The starting design is a nanobody modelled against an ABM domain-containing protein from Actinomycetota. Its framework and CDR loops meet a helical face of the target, and its long CDR3 reaches across to a strand.

Target sequence: MSVVVVAVLTPKPDRRGEVRAALVEAVEATHHEPGCELYSLNENDGAFVFVERWASREALDAHLAGPVLKKLGAVFADAVVDSNVQILSPVAAGDPAKSSV

Starting design: EVQLLESGGGEVQPGGSLRLSCAASGFTFSDYDMSWYRQAPGKQREWVSTITKDGTIEYAESVKGRFTISRDNAKNTLYLQMSSLRAEDTAVYYCAKWDNDIDGPRITQLQPDYWGQGTLVTVKP

In silico complex, binder last:
Amino acid sequence: MSVVVVAVLTPKPDRRGEVRAALVEAVEATHHEPGCELYSLNENDGAFVFVERWASREALDAHLAGPVLKKLGAVFADAVVDSNVQILSPVAAGDPAKSSV
Amino acid sequence: EVQLLESGGGEVQPGGSLRLSCAASGFTFSDYDMSWYRQAPGKQREWVSTITKDGTIEYAESVKGRFTISRDNAKNTLYLQMSSLRAEDTAVYYCAKWDNDIDGPRITQLQPDYWGQGTLVTVKP
């Protein structure tokens, strides 16, 4: 069963550019990981938002424990003031072409 | 209380070697992934290497082939063997512990939960 993830990251304002660059690099690396179906980085004035789809919970777990996120550990410790990660199950409703991530 | 105590830093000539140690206490060492990070003067703290509880090892490209991470679970000690040292390796090196609990819908494994105070490595010109 596919797993949807939404992750909201709030960078320190004076380190936003540094965080953005690190997250872009992580996107490129993550797209090569087994089971990554979508890994989409989005932003507004105050936050970065990932919208993700993984083929299975096992694929997501491998990502969470993997080297891409380990590499980011210092960036998150030093330059991100808040994070909120939601691991979600899709709800089947309406037109699948409009209701699926 | 979780404690991580790095040692083994010092001054070294280019091309030299050092071995860093991190003595861990206050948790079941063998259950957790462990990492080394470093921070050069005026630079961002950067990842160096990770060894997982299951023994999987990863290195940053900048140190691959020159550094070797290992752990001794009987002694609750993490090691970093550094060889072929260069000026750009000058940094404070930090031991870091991960929380491997990833159960539930709100799990975050985005950063280490504990950091040591660091040990300084200086590679002289």

Numbering runs sequentially along each chain and follows no antibody scheme. Binder residues D33, Y37, W47, T50 and W98 gather around the target's K70, while L110, Q111, P112 and W115 cover the target's nearby G73, F76 and A77. The binder's Q44 hydrogen-bonds to target E18, and its R45 forms a salt bridge with target D78.

All structures and binding effects described here are computed rather than measured. Each trial mutates the parent, meaning the best design so far, and its mutations are carried forward only if the variant improves on that parent.

The first trial makes Q111E in CDR3, where the glutamine rests against target F76 and A77. Carrying this mutation, the modelled complex appears far less stable than the parent complex, and no reliable pose emerges. Glutamate has nearly the shape of glutamine, so the likely difficulty is its charge, which is costly to shield from water against a nonpolar patch.

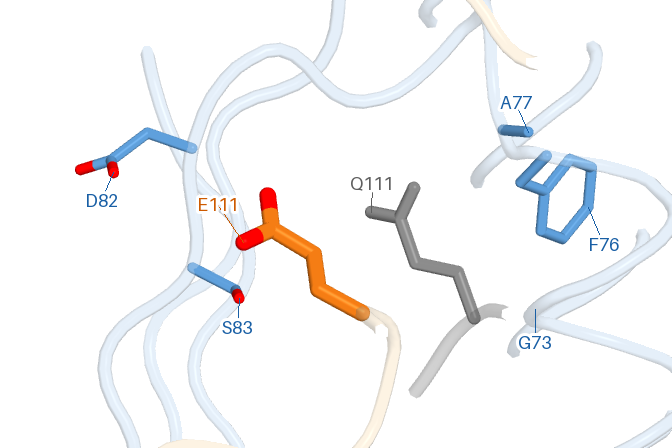
Q111E beside target F76 and A77, with the old side chain in gray, the new one in orange and target residues in blue. Dashes in these pictures mark polar contacts in a single prediction; some don't hold up in repeat predictions, and the text doesn't count them.

The second trial pairs W98L with T108S, both in CDR3. The tryptophan lies against target K70 and G73, whereas the threonine has no steady partner. In simulations of the complex, the variant binds far less favorably than the parent, and its placement is uncertain. Loss of the broad indole ring is the more plausible cause, although the two mutations are not separated here.

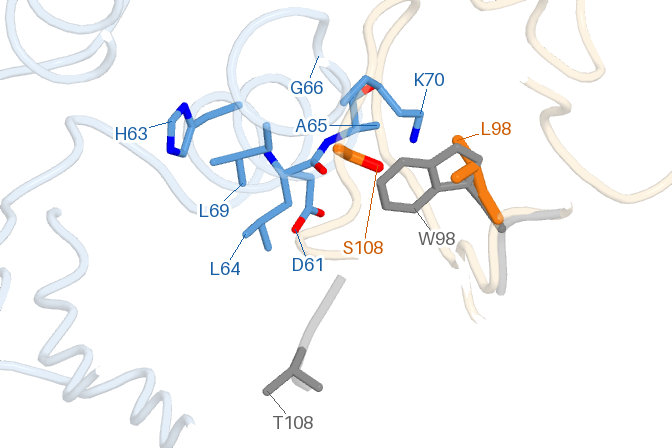
W98L and T108S, laid onto the parent's pose, with target L64, L69 and K70.

The third trial makes L110S, replacing a CDR3 leucine that touches both F76 on the target's helix and V85 on its strand. Applied to this binder, the mutation is predicted to yield much looser binding, with no well-defined arrangement of the chains. Serine is short and polar, and probably cannot fill the hydrophobic space between those two target residues.

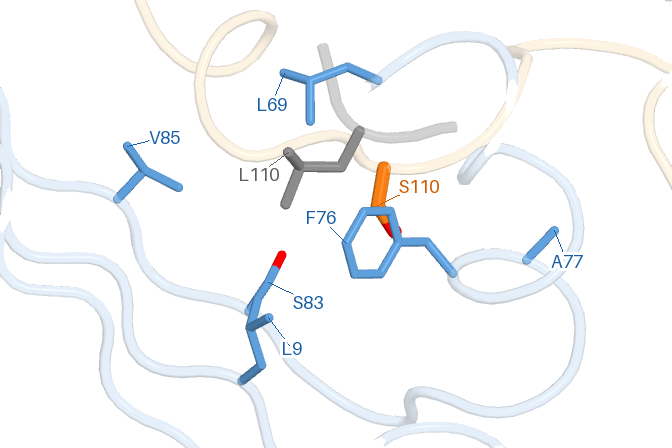
L110S, laid onto the parent's pose, near target F76 and V85.

The fourth trial makes R106M in CDR3, where the arginine only grazes target N84, V85 and Q86. With methionine, the predicted affinity rises, and this variant becomes the parent. M106 settles against target V85, which suggests that a flexible, uncharged side chain can make use of the strand's nonpolar surface.

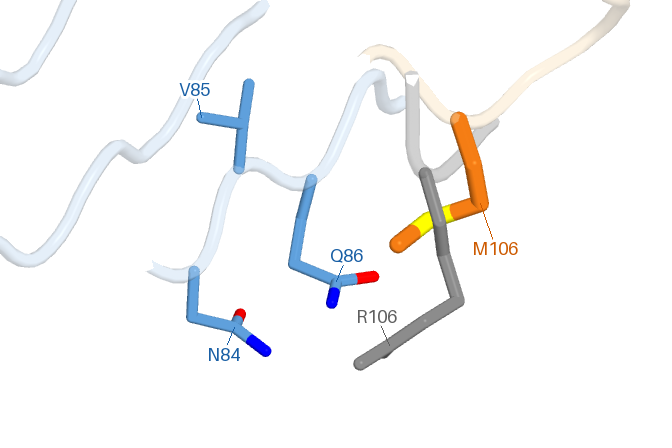
R106M alongside target N84, V85 and Q86.

The fifth trial combines E58Y in CDR2 with M106R. The glutamate touches target P67, and the methionine target V85. For this binder, the pair is predicted to help binding, and it is carried forward. Y58 covers target G66 as well as P67, while R106 again merely skims the strand. Elsewhere, the binder's W47 gains target P67, its I107 and L110 gain target V85, and its Y37 loses target G73.

The new parent differs from the starting design only by E58Y, so its advantage over that design belongs to the tyrosine. Aromatic rings stack well on proline and on the exposed backbone of glycine, which probably explains the preference.

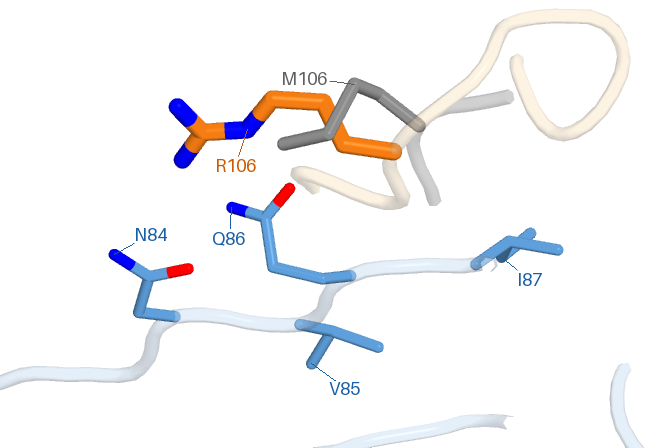
M106R alongside target N84, V85, Q86 and I87.

The sixth trial makes W98Q and R106Q, changing the ring that lies on target K70 and G73 and the arginine that skims the target's strand. Carrying both, the complex appears much less stable in the prediction and has no dependable pose. Glutamine probably cannot replace the flat surface of tryptophan, but the mutation at binder position 106 may contribute too.

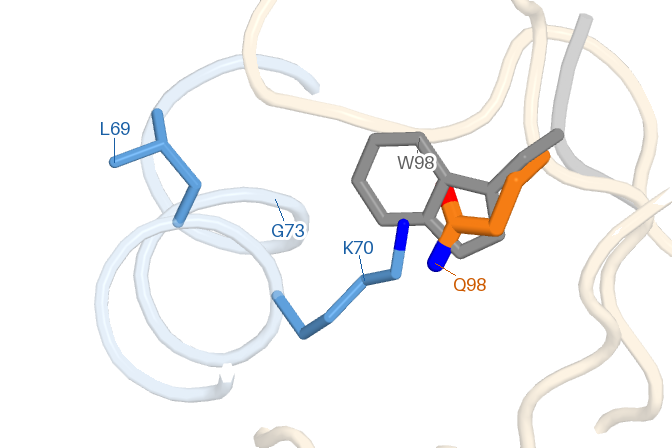
W98Q, laid onto the parent's pose, near target L69, K70 and G73.

The seventh trial joins D33F in CDR1 to Q111V. The aspartate forms a salt bridge with target K70, and the glutamine meets target F76 and A77. In simulations, this variant binds far less favorably than the parent and cannot be placed with confidence. Phenylalanine offers the lysine no countercharge, and valine lacks the reach and polar tip of glutamine. Either could account for the loss.

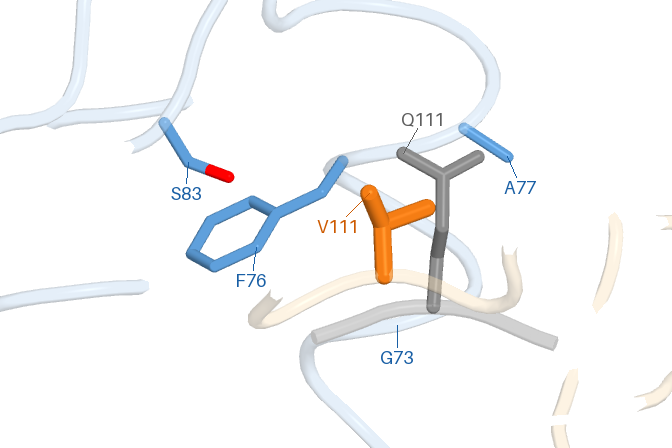
Q111V with target G73, F76 and A77.

The eighth trial makes Y58D and R106Q. The tyrosine covers target G66 and P67, while the arginine lightly brushes the target's strand. Together, the mutations are predicted to yield a much looser binder. D58 touches only target P67, and Q106 holds no steady contact. The result fits a preference for a ring over an acid at binder position 58, though R106Q may share the responsibility.

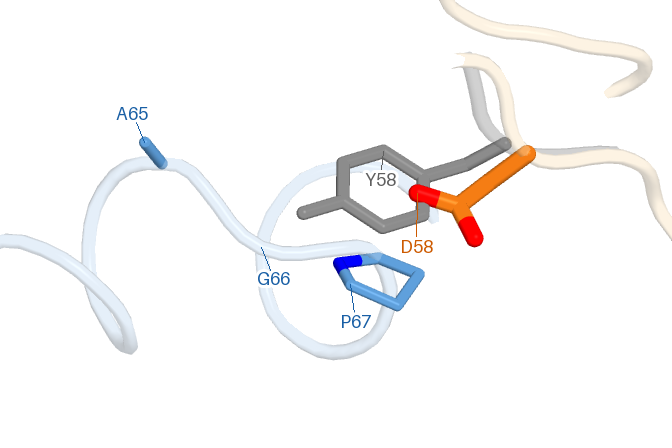
Y58D beside target A65, G66 and P67.

The ninth trial pairs S35I in CDR1 with I102T in CDR3. The serine scarcely reaches target K70, while I102 touches target D61 and L64 and makes a backbone hydrogen bond to target R57. With both mutations, the computed affinity stays about where it was, so the parent is retained. I35 now leans on target K70 and the binder's W98 and L110 reach target L69, but T102 has no steady partner and other contacts shift. Gains and losses may cancel, or neither position may matter much.

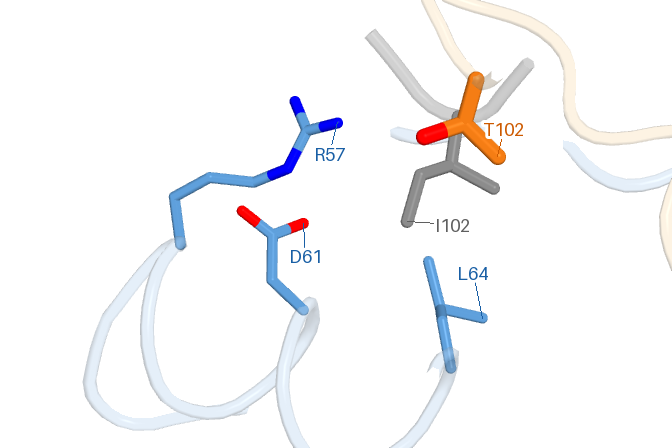
I102T near target R57, D61 and L64.

The tenth trial makes D33N and L110G, altering the salt-bridge partner of target K70 and the leucine that spans target F76 and V85. For this binder, the combination is expected to hinder binding severely, and no trustworthy pose results. Asparagine removes the charge and glycine the whole side chain. Given L110S, the missing leucine could suffice, so the cost of D33N remains unknown.

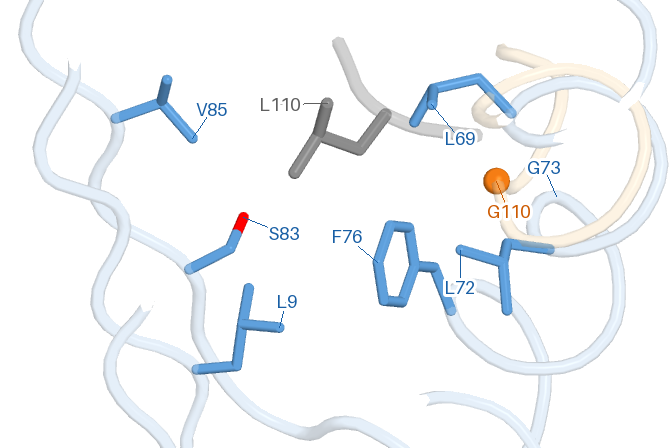
L110G, laid onto the parent's pose, among target L69, F76 and V85.

The eleventh trial makes R106N alone, at the arginine that grazes target N84, V85 and Q86. Carrying asparagine, the modelled complex appears far less stable, and its geometry is unresolved. Such light contacts do not explain so large an effect. One possibility is that arginine and methionine both suit an extended backbone beside the target's strand better than asparagine does.

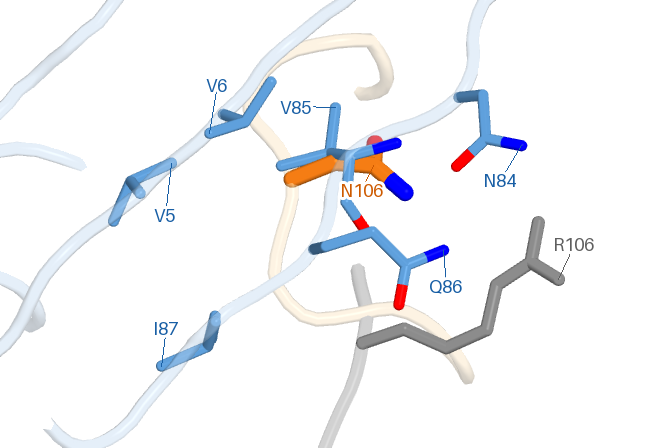
R106N, laid onto the parent's pose, alongside target N84, V85 and Q86.

The twelfth trial combines I102W and L110F. The isoleucine meets target R57, D61 and L64, and the leucine target F76 and V85. In simulations, the variant binds about as favorably as the parent and is not carried forward. W102 keeps the backbone hydrogen bond to target R57 and the contact with L64, while F110 adds target L69 to the leucine's partners. The site seems to accept larger hydrophobic groups without a net reward.

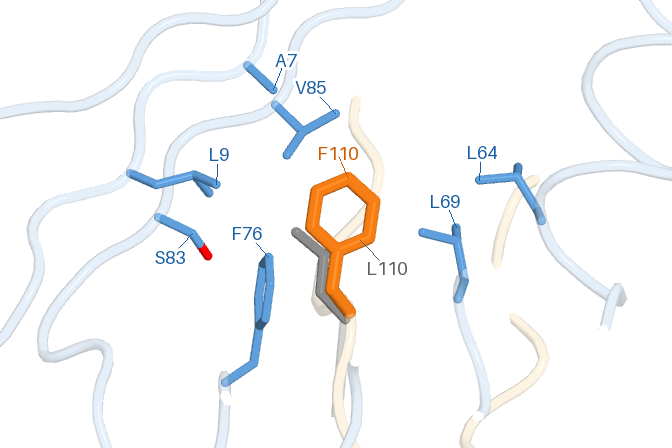
L110F among target L69, F76 and V85.

The thirteenth trial makes P105V and I107L in CDR3. The proline and isoleucine form backbone-to-backbone hydrogen bonds with target I87 and V85 respectively, and the isoleucine also nestles against target L64, V85 and I87. Applied together, the mutations yield a binder predicted to be roughly equivalent, and the parent stands. Both hydrogen bonds disappear, V105 only brushes the strand, and L107 retains just target I87. The contacts leave it unclear why this costs so little.

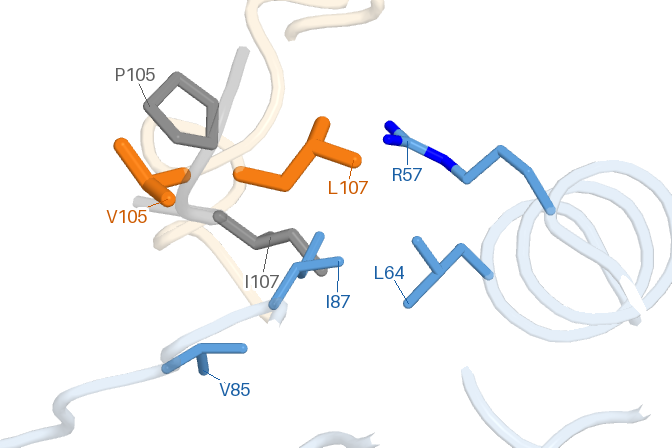
P105V and I107L with target L64, V85 and I87.

The fourteenth trial pairs N100L with P105G, also in CDR3. The asparagine has no steady target contact, and the proline's backbone bonds to that of target I87. With these mutations, the predicted affinity rises, and the variant becomes the parent. L100 reaches target L64, G105 preserves the backbone bond, and the binder's L110 gains target L69. Leucine may extend the hydrophobic interface while glycine lets the loop adjust, but neither can be credited alone.

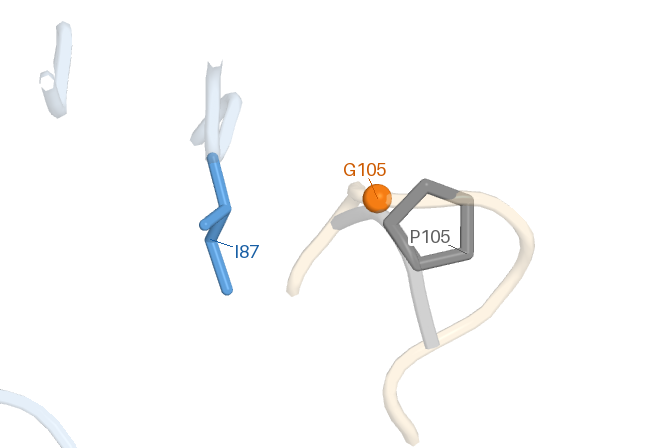
P105G next to target I87.

The fifteenth trial makes Q111L at the glutamine lying on target F76 and A77. For this binder, the mutation is predicted to hinder binding greatly. L111 keeps target F76 but loses A77, and packing also lapses between binder D33 and target K70, and between binder R45 and target A74 and D78. Since glutamate and leucine each fare badly, the position seems to need a side chain that is polar yet uncharged.

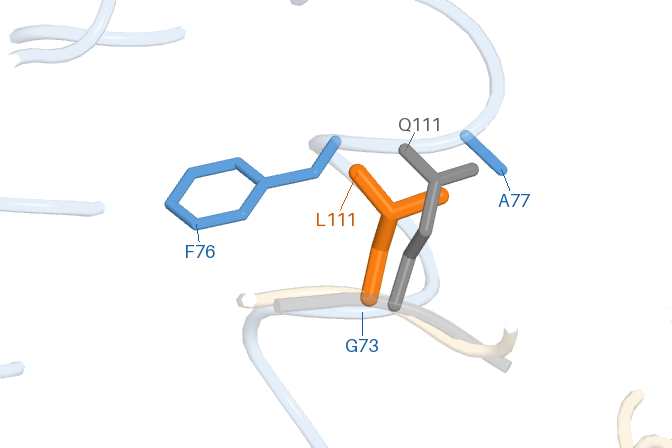
Q111L beside target G73, F76 and A77.

The sixteenth trial makes W98F, where the parent's tryptophan now spans target L69, K70 and G73. Carrying phenylalanine, the computed complex appears much less stable. F98 touches only target K70, while binder R45 loses target A74 and binder L110 loses target L69. Aromatic character alone is apparently insufficient, and the full breadth of the indole is probably needed to cover this part of the helix.

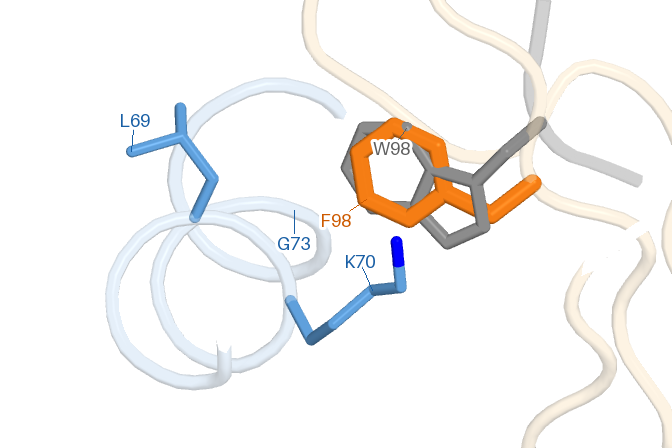
W98F against target L69, K70 and G73.

The seventeenth trial combines T108S and L110N. The threonine has no lasting contact, whereas the leucine sits among target L69, F76 and V85. In simulations, the variant binds far less favorably than the parent. N110 keeps target F76 and hydrogen-bonds to target S83, but the binder's L100 and I107 leave target L64, and its G105 loses the bond to target I87. In keeping with L110S, a new hydrogen bond seems poor compensation for hydrophobic packing, although T108S is never tested alone.

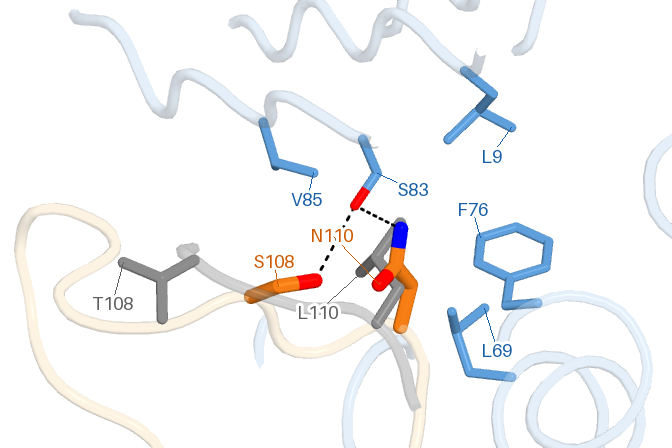
L110N and T108S with target L69, F76, S83 and V85.

The eighteenth trial makes T50F in CDR2, where the threonine lies against target K70. Applied to this binder, the mutation is predicted to yield much looser binding, with no settled pose. The binder's D33, W47 and W98 already surround that lysine, so a phenyl ring probably overcrowds the site.

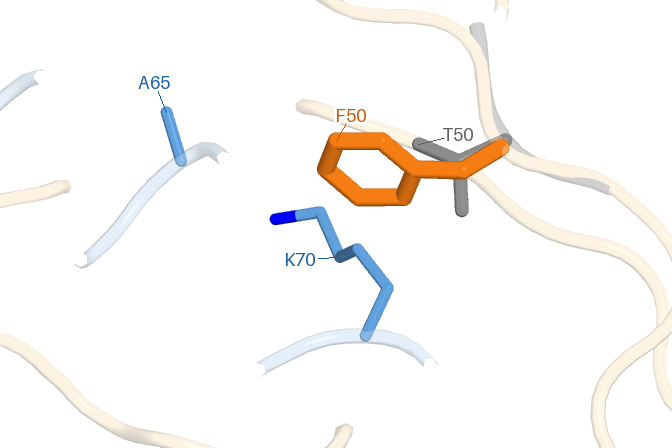
T50F, laid onto the parent's pose, near target A65 and K70.

The best design of the series is therefore that of the fourteenth trial. It carries E58Y, N100L and P105G, has a confidently modelled interface, and is predicted to bind far better than the starting design.

Final design: EVQLLESGGGEVQPGGSLRLSCAASGFTFSDYDMSWYRQAPGKQREWVSTITKDGTIYYAESVKGRFTISRDNAKNTLYLQMSSLRAEDTAVYYCAKWDLDIDGGRITQLQPDYWGQGTLVTVKP

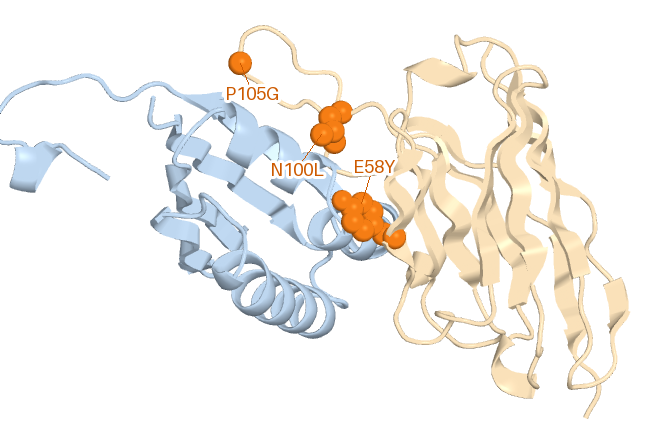
The final complex, with the target in pale blue, the binder in pale orange and side chains that differ from the start as orange spheres.

The predictions favor a binder that encloses the target's K70 and covers the nonpolar surface running from helix to strand. Around the lysine, they favor tryptophan at binder position 98, a small residue such as threonine at 50, and probably an acid at 33. They favor a large hydrophobic side chain at binder position 110 against target F76 and V85, glutamine at 111 against target F76 and A77, and tyrosine at 58 over target G66 and P67. Leucine at binder position 100 and glycine at 105 are favored as a pair, arginine or methionine suits 106, and 102 appears tolerant. The substitutions they disfavor in the binder are smaller residues at 98, a bulky ring at 50, small or polar residues at 110, charged or purely aliphatic ones at 111, and asparagine at 106.